The target is a YCII-related domain-containing protein with this sequence: MTQYLMSVLNDADTRATEAEAAAIDVFNAKMRADGHWVFAGGLAAPGSATVVDARDGQPVFTDGPYLESKEHIVGFWIVEAAHLDEALRLAAAGSKACNRRVELRPFLGA

The starting design is a 75-residue minibinder: NSAEEFRDQAKEIIEDWKEEDDKDDEEFYEAAEDLVDALVDVMEAKENGEDEDTIRKLREDFAEARAELIEVANQ

Modelled complex:
Amino acid sequence: MTQYLMSVLNDADTRATEAEAAAIDVFNAKMRADGHWVFAGGLAAPGSATVVDARDGQPVFTDGPYLESKEHIVGFWIVEAAHLDEALRLAAAGSKACNRRVELRPFLGA
Amino acid sequence: NSAEEFRDQAKEIIEDWKEEDDKDDEEFYEAAEDLVDALVDVMEAKENGEDEDTIRKLREDFAEARAELIEVANQ
Repeated sequence: MTQYLMSVLNDADTRATEAEAAAIDVFNAKMRADGHWVFAGGLAAPGSATVVDARDGQPVFTDGPYLESKEHIVGFWIVEAAHLDEALRLAAAGSKACNRRVELRPFLGA
Repeated sequence: NSAEEFRDQAKEIIEDWKEEDDKDDEEFYEAAEDLVDALVDVMEAKENGEDEDTIRKLREDFAEARAELIEVANQ
């Protein structure tokens, strides 16, 4: 089994509707029932981010996301799947449930 | 209107999963459909302007359906 990150993109600047939240609940339950679930979470808005850089000894803290872009992730799933084809089907189902684009990326060394 | 749109979209997603699923997960799909129906009942009650006690009881039913879905998913 390989682990994948499914990153949810902000195709609209609005929070999930109640209907989208319920569809996500069903999708999450399906991932658990089928043994694909590892972890998932929603992320606070990019304005809550802090970039920390301590490579030169003293930490430097910069408010905001590391990318100043209209595009950012709003949540993610970490799932297990036997094959890329299966992972793509999970990502498609997740994309439909949350009504947003999902980026699928395998973990290194899985 | 909104409730009807949610019902149609959610049922289509569930039907797509049933068609692609090679497991017999009848209990799971019944729980998932029950969750959808319970949320639709809440949405319709709000749209129809039903009283707060009615909406609260329907939200309790939704919470129970959600709990059952989670329980079935973890079996």

The site is a helical surface of the target, running from E18 to D34 and taking in a second stretch from E86 to A97. The binder meets it with three helices and a loop. All structures here are models, and every effect on binding is computed from them rather than measured.

## Position 25 in the loop

What happens when the binder's loop takes the swap D25Q? The change is predicted to be strongly beneficial. The aspartate has no stable partner, whereas glutamine hydrogen-bonds to target D34. A longer, uncharged amide probably suits this acidic neighbor better. Binder W17 loses touch with target A93, but the variant becomes the running best.

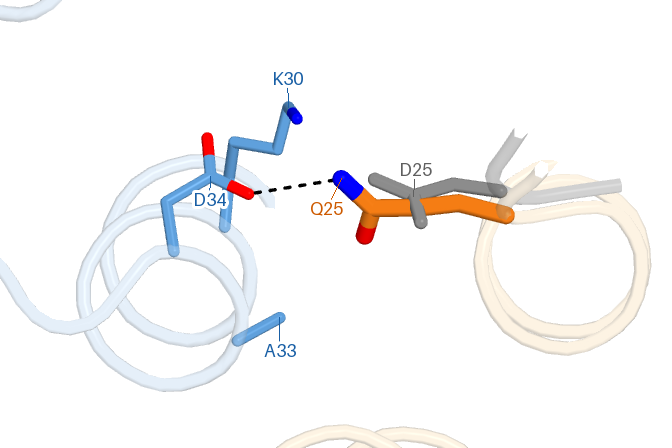
D25Q beside target K30, A33 and D34, with the old side chain in gray, the new one in orange and target residues in blue. Throughout, dashed lines are the polar contacts of just the one model drawn; the text counts only contacts that most of the models share.

## Position 12 in helix 1

Does shortening a binder acid with E12D matter? The predicted effect is neutral. Neither residue holds a lasting contact with the target, and the charge is unchanged. The running best keeps E12.

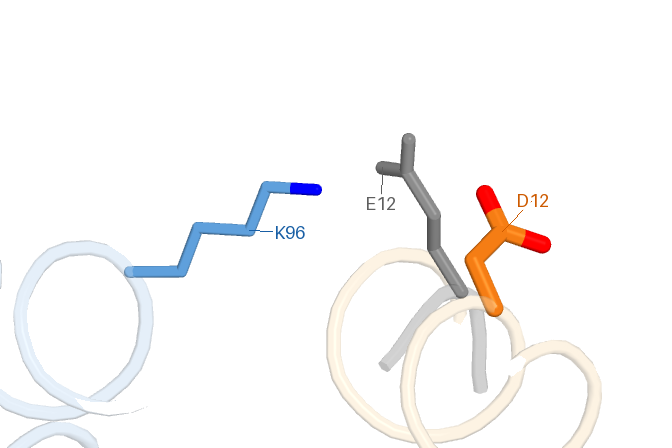
E12D near target K96.

## Position 59 in helix 3

How does the binder respond to the charge reversal R59E? It is predicted to be deleterious. Arginine forms a salt bridge with target E18, which glutamate cannot replace and may repel. Binder F62 also comes away from target A22. R59 stays.

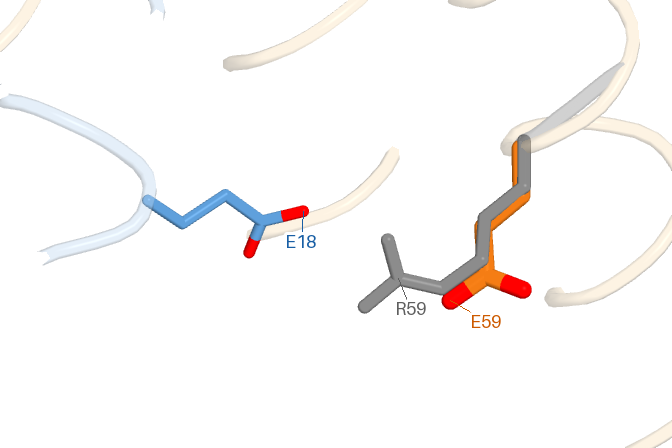
R59E with target E18.

## Positions 28 and 69

What if F28W in binder helix 2 is paired with L69I in helix 3? Together they are predicted to be highly deleterious. In the running best, F28 rests against target A29 and K30, and L69 against target V26 and A29. The variant has no reliable bound arrangement, so neither swap is kept. A larger ring or a shifted branch could spoil the fit, but their effects cannot be separated.

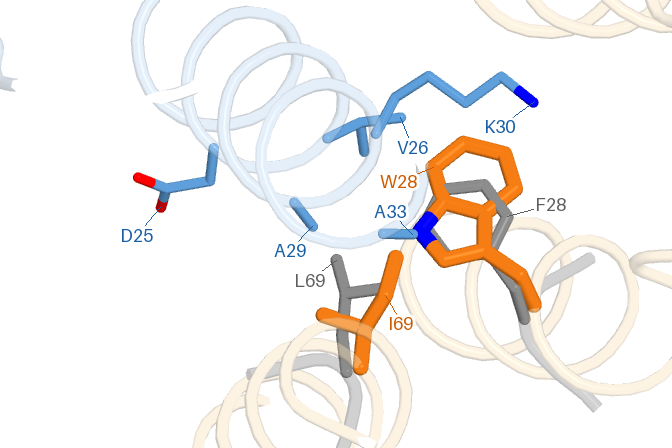
F28W and L69I with target D25, V26, A29, K30 and A33.

## Positions 25 and 59

How does the binder fare with Q25N and R59E together? This variant is predicted to be strongly deleterious. Asparagine only grazes target K30 and D34, losing glutamine's hydrogen bond, and the salt bridge to target E18 disappears again. R59E alone costs less, which suggests that the shorter amide adds to the penalty. Both swaps are dropped.

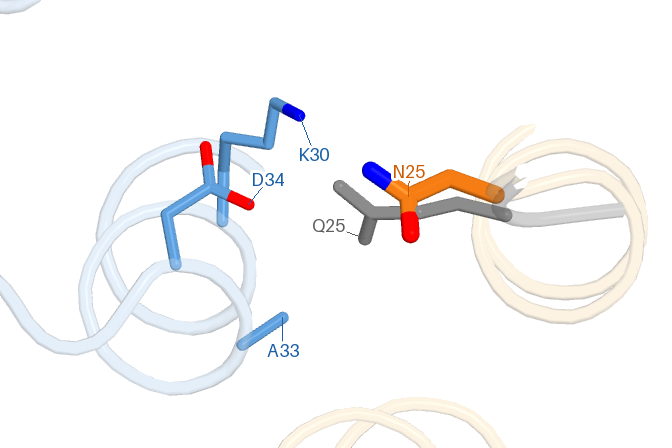
Q25N with target K30, A33 and D34.

## Position 6 in helix 1

What does F6L do to the binder? A large deleterious effect is predicted. Phenylalanine covers target A19 and A22, while leucine reaches only A19. Alanines offer little side chain of their own, so a broad ring may be needed to span them. F6 remains.

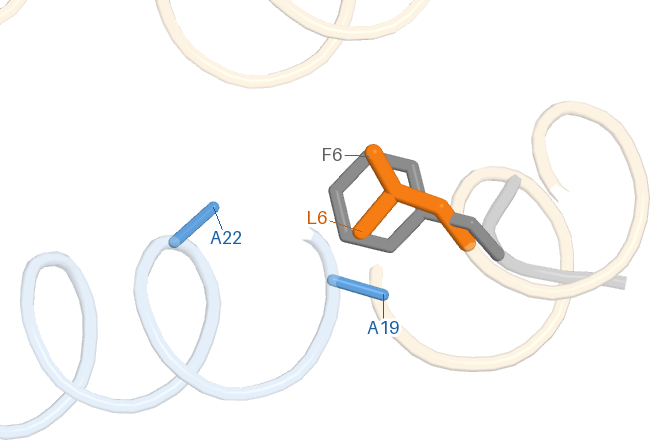
F6L with target A19 and A22.

## Positions 6 and 59

And if F6L comes with R59Q? The pair is predicted to be severely deleterious. Binder L6 again misses target A22, and Q59 has no lasting hold on target E18. Binder A32 gains contact with target V26, but binder F62 leaves A22. Since F6L is already very costly alone, the share due to R59Q is unclear. Neither is retained.

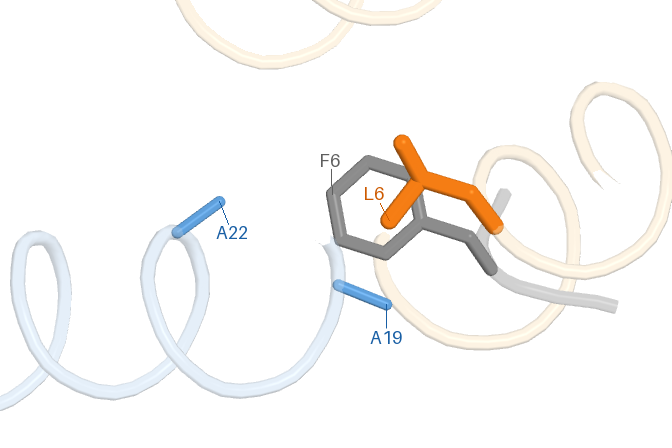
F6L, from the double variant, with target A19 and A22.

## Position 73 in helix 3

Does adding a hydroxyl to the binder through A73S change anything? The swap is predicted to be neutral. Both residues sit against target A29 and make a backbone-to-backbone hydrogen bond with target A33. Either small side chain seems to fit, and A73 stays.

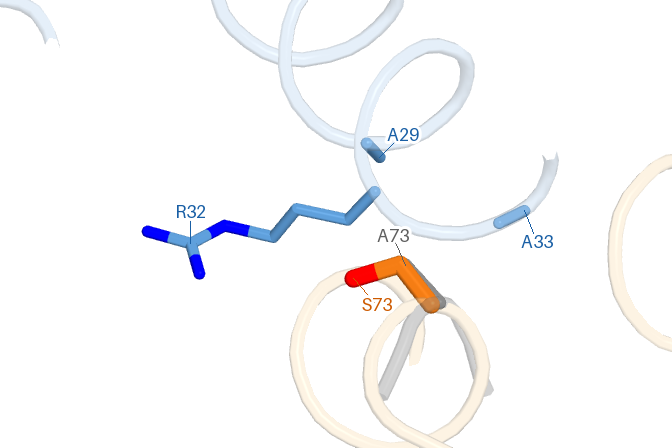
A73S with target A29, R32 and A33.

## Position 32 in helix 2

What comes of enlarging a binder side chain with A32L? The prediction is strongly deleterious. Alanine just brushes target V26, and with leucine the model finds no convincing way to seat the binder. The gap may be too narrow for the extra bulk, so A32 is kept.

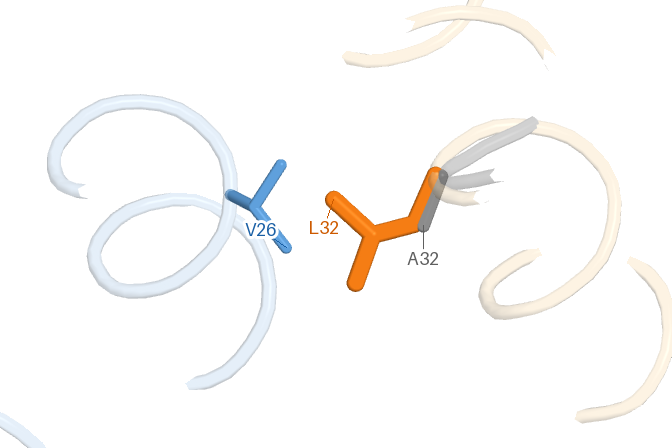
A32L near target V26, with the variant laid onto the earlier design's pose.

## Position 28 in helix 2

What does F28Y do for the binder? Its effect is predicted to be neutral. Tyrosine preserves the contacts with target A29 and K30 and adds a hydrogen bond to the backbone of target V26. That bond may only repay the cost of taking the hydroxyl out of water. The swap is not adopted.

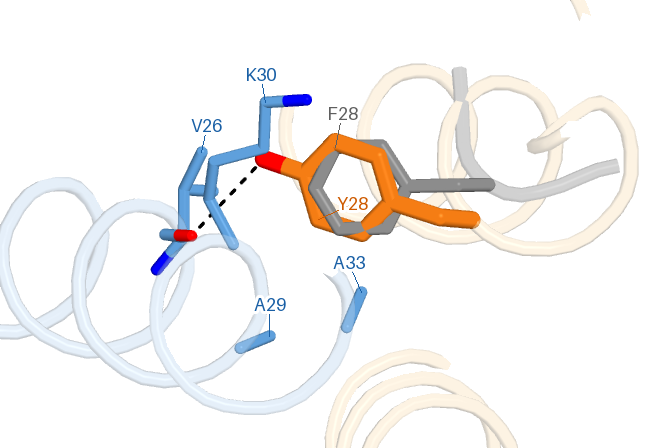
F28Y with target V26, A29, K30 and A33.

## Position 74 in helix 3

Does lengthening a binder amide with N74Q make a difference? This variant comes out neutral in the prediction. Asparagine only skims target R32, and glutamine finds no stable partner, so little seems to be at stake. N74 stays.

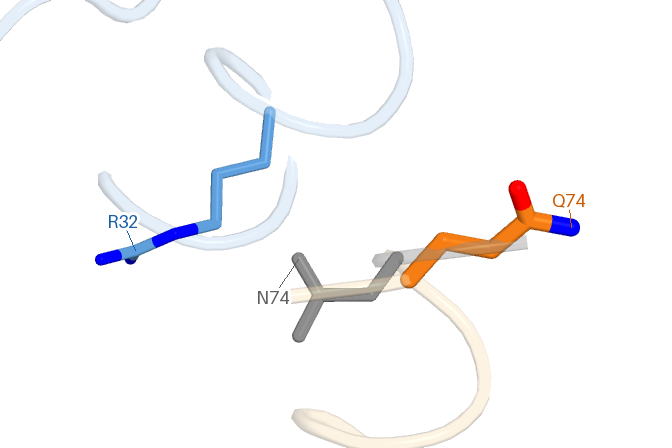
N74Q near target R32.

## Another side chain at position 6

How does the binder take F6M? Methionine is predicted to be highly deleterious. The ring that lies across target A19 and A22 is gone, and no dependable binding arrangement emerges. Taken with F6L, this suggests that hydrophobicity alone cannot replace a flat, rigid ring. The running best keeps F6.

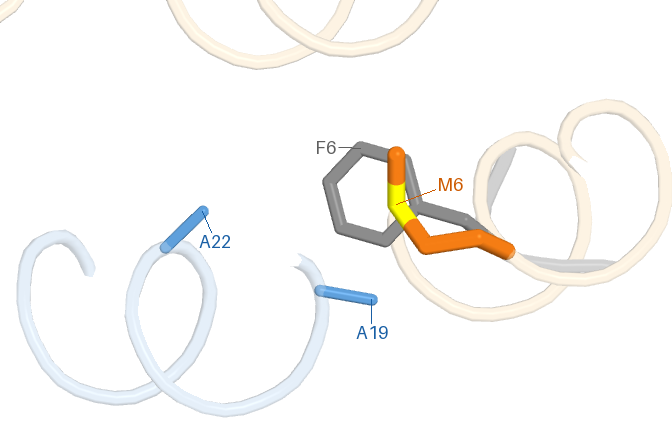
F6M with target A19 and A22.

## Another side chain at position 25

What follows from Q25V in the binder's loop? It is predicted to be deleterious by a wide margin. Valine is short and nonpolar, cannot reproduce the hydrogen bond to target D34, and makes no other lasting contact. The position appears to need both reach and a hydrogen-bond donor, so Q25 stays.

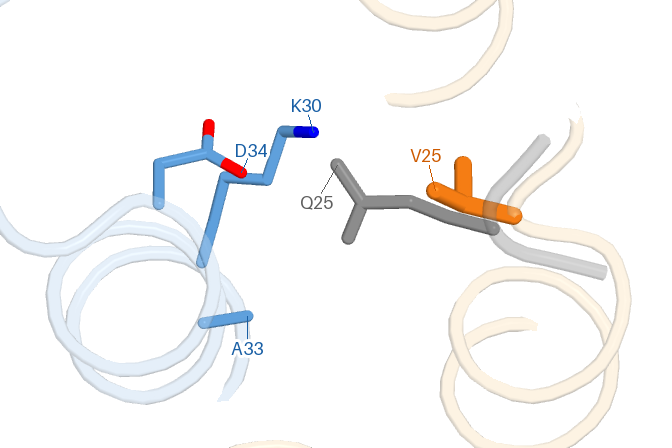
Q25V with target K30, A33 and D34.

## Another side chain at position 28

What happens when the binder trades a ring for a branched chain with F28L? The swap is predicted to be beneficial. Leucine keeps the contacts with target A29 and K30 and adds target A33, while binder A32 settles against target V26. The smaller side chain may let helix 2 sit more snugly. This variant, carrying D25Q and F28L, is the new running best.

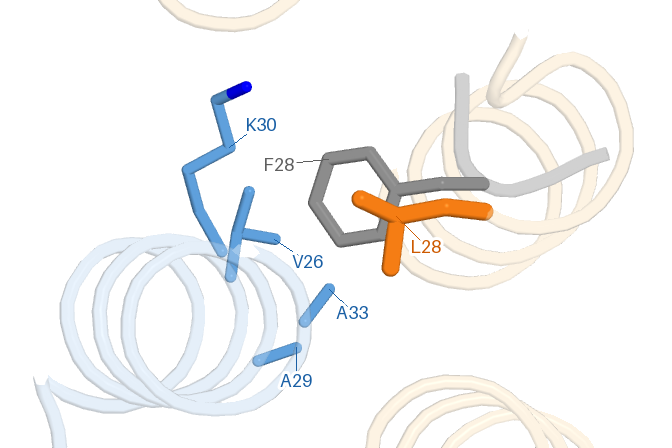
F28L with target V26, A29, K30 and A33.

## Position 60 in helix 3

What does reversing a binder charge with E60K do? No real change is predicted, making the swap neutral. Unlike its neighbor R59, residue 60 has no steady target partner with either charge, which probably explains the tolerance. E60 remains.

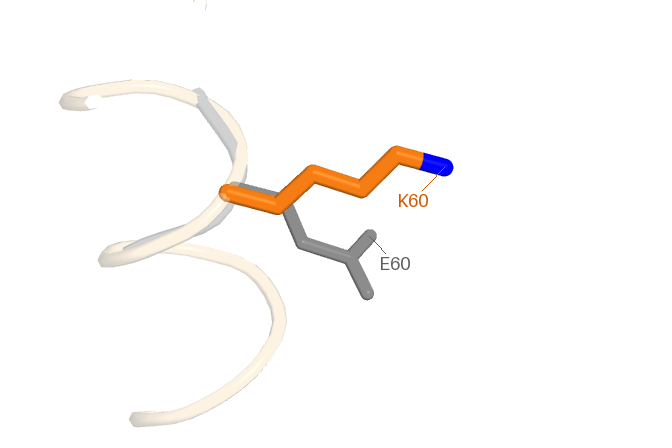
E60K, with no target residue close enough to draw.

## Positions 69 and 73

How do L69F and A73P play out together in binder helix 3? The combination is predicted to be strongly deleterious. Residue 69 keeps target A29 but trades target V26 for D25, and proline loses alanine's contacts with target A29 and R32.

Elsewhere, binder L39 gains target A19, but binder F6 leaves target A22, binder L28 leaves target A33, and binder Y29 loses its hydrogen bond to target K30. The bulkier ring or proline's distortion of the helix could shift the binder, and neither can be singled out. Both swaps are discarded.

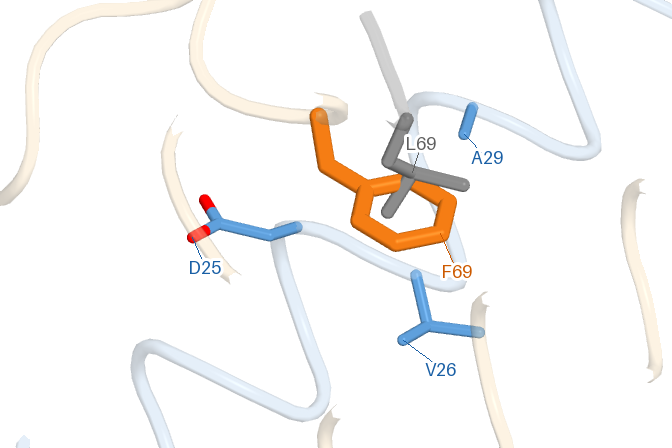
L69F with target D25, V26 and A29.

## Position 66 in helix 3

What is the effect of trimming a binder side chain with R66A? The predicted result is severely deleterious. Arginine lies along target D25 and forms a salt bridge with it. Alanine has neither the length nor the charge to do so, which likely explains the loss. R66 is retained.

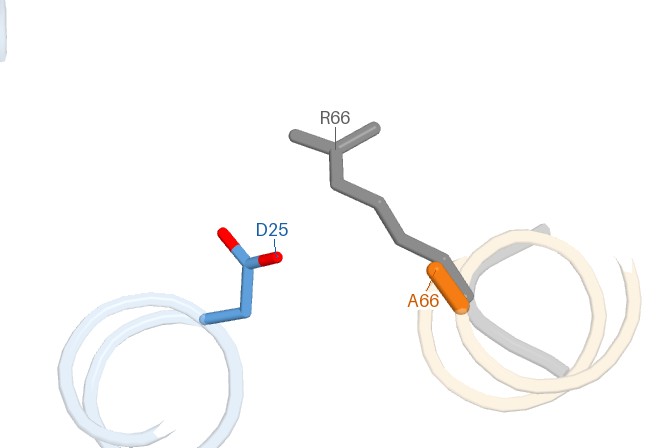
R66A with target D25.

## Positions 10 and 17

What happens when binder helix 1 takes both A10V and W17L? The pair is predicted to be beneficial. Valine meets target A23 and V26, where alanine has no steady contact. Tryptophan touches target V26 and K30, whereas leucine nestles among target F27, K30, M31, L90 and A93 and makes a backbone hydrogen bond with target R89.

Binder Q9 gains a hydrogen bond to the backbone of target K96, binder I13 reaches target A97, and binder D16 gains a backbone hydrogen bond with R89. Binder D21 loses its salt bridge to K30 but also escapes the like charge of target D34, and binder L28 gives up target A33. Helix 1 seems to fit the hydrophobic surface better, though neither swap can be credited alone. Both are carried forward.

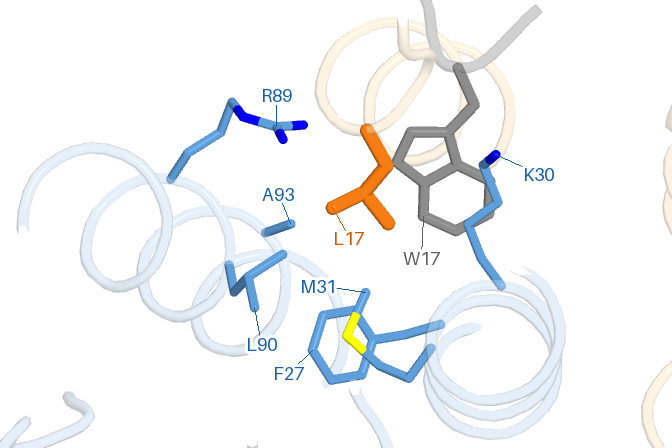
W17L with target F27, K30, M31, R89, L90 and A93, with the old binder laid onto the new pose.

## The resulting design

The best design overall carries A10V, W17L, D25Q and F28L. Its interface is modelled with confidence, and it is predicted to bind far better than the start.

Its sequence is: NSAEEFRDQVKEIIEDLKEEDDKDQEELYEAAEDLVDALVDVMEAKENGEDEDTIRKLREDFAEARAELIEVANQ

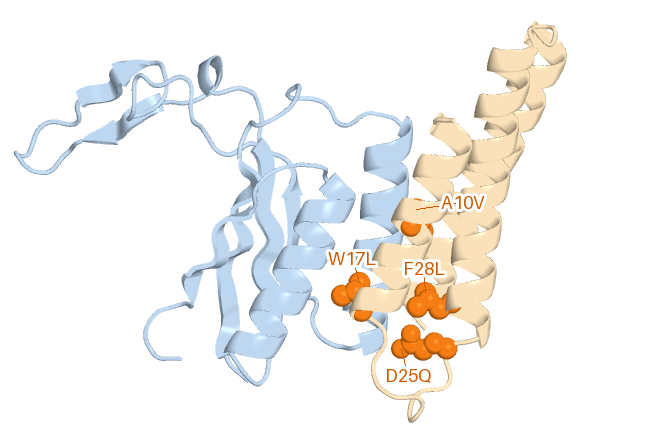
The whole final complex, with the target in pale blue, the binder in pale orange and side chains that differ from the start as orange spheres.

## What this target wants

The predictions favor hydrophobic side chains matched to each patch. Binder F6 spreads a ring over target A19 and A22, while leucine does better than the aromatics at binder position 28, beside target A29 and K30. Binder V10 and L17, favored as a pair, cover target A23 and V26 and the patch around F27, M31 and L90. Binder A32 stays small next to target V26, with binder L69 covering V26 and A29.

For the target's acids, the predictions favor long polar partners: binder R59 for E18, binder R66 for D25, and binder Q25 for D34, with Q25 also hydrogen-bonding to target K30 in the final model. Binder positions 12, 60 and 74 tolerate the swaps tried, and 73 accepts serine.

The models argue against replacing the binder's F6 ring with leucine or methionine, adding bulk at 32, shortening Q25, reversing the charge at 59 or trimming R66. They also disfavor the pairs F28W with L69I and L69F with A73P, without showing which member is responsible.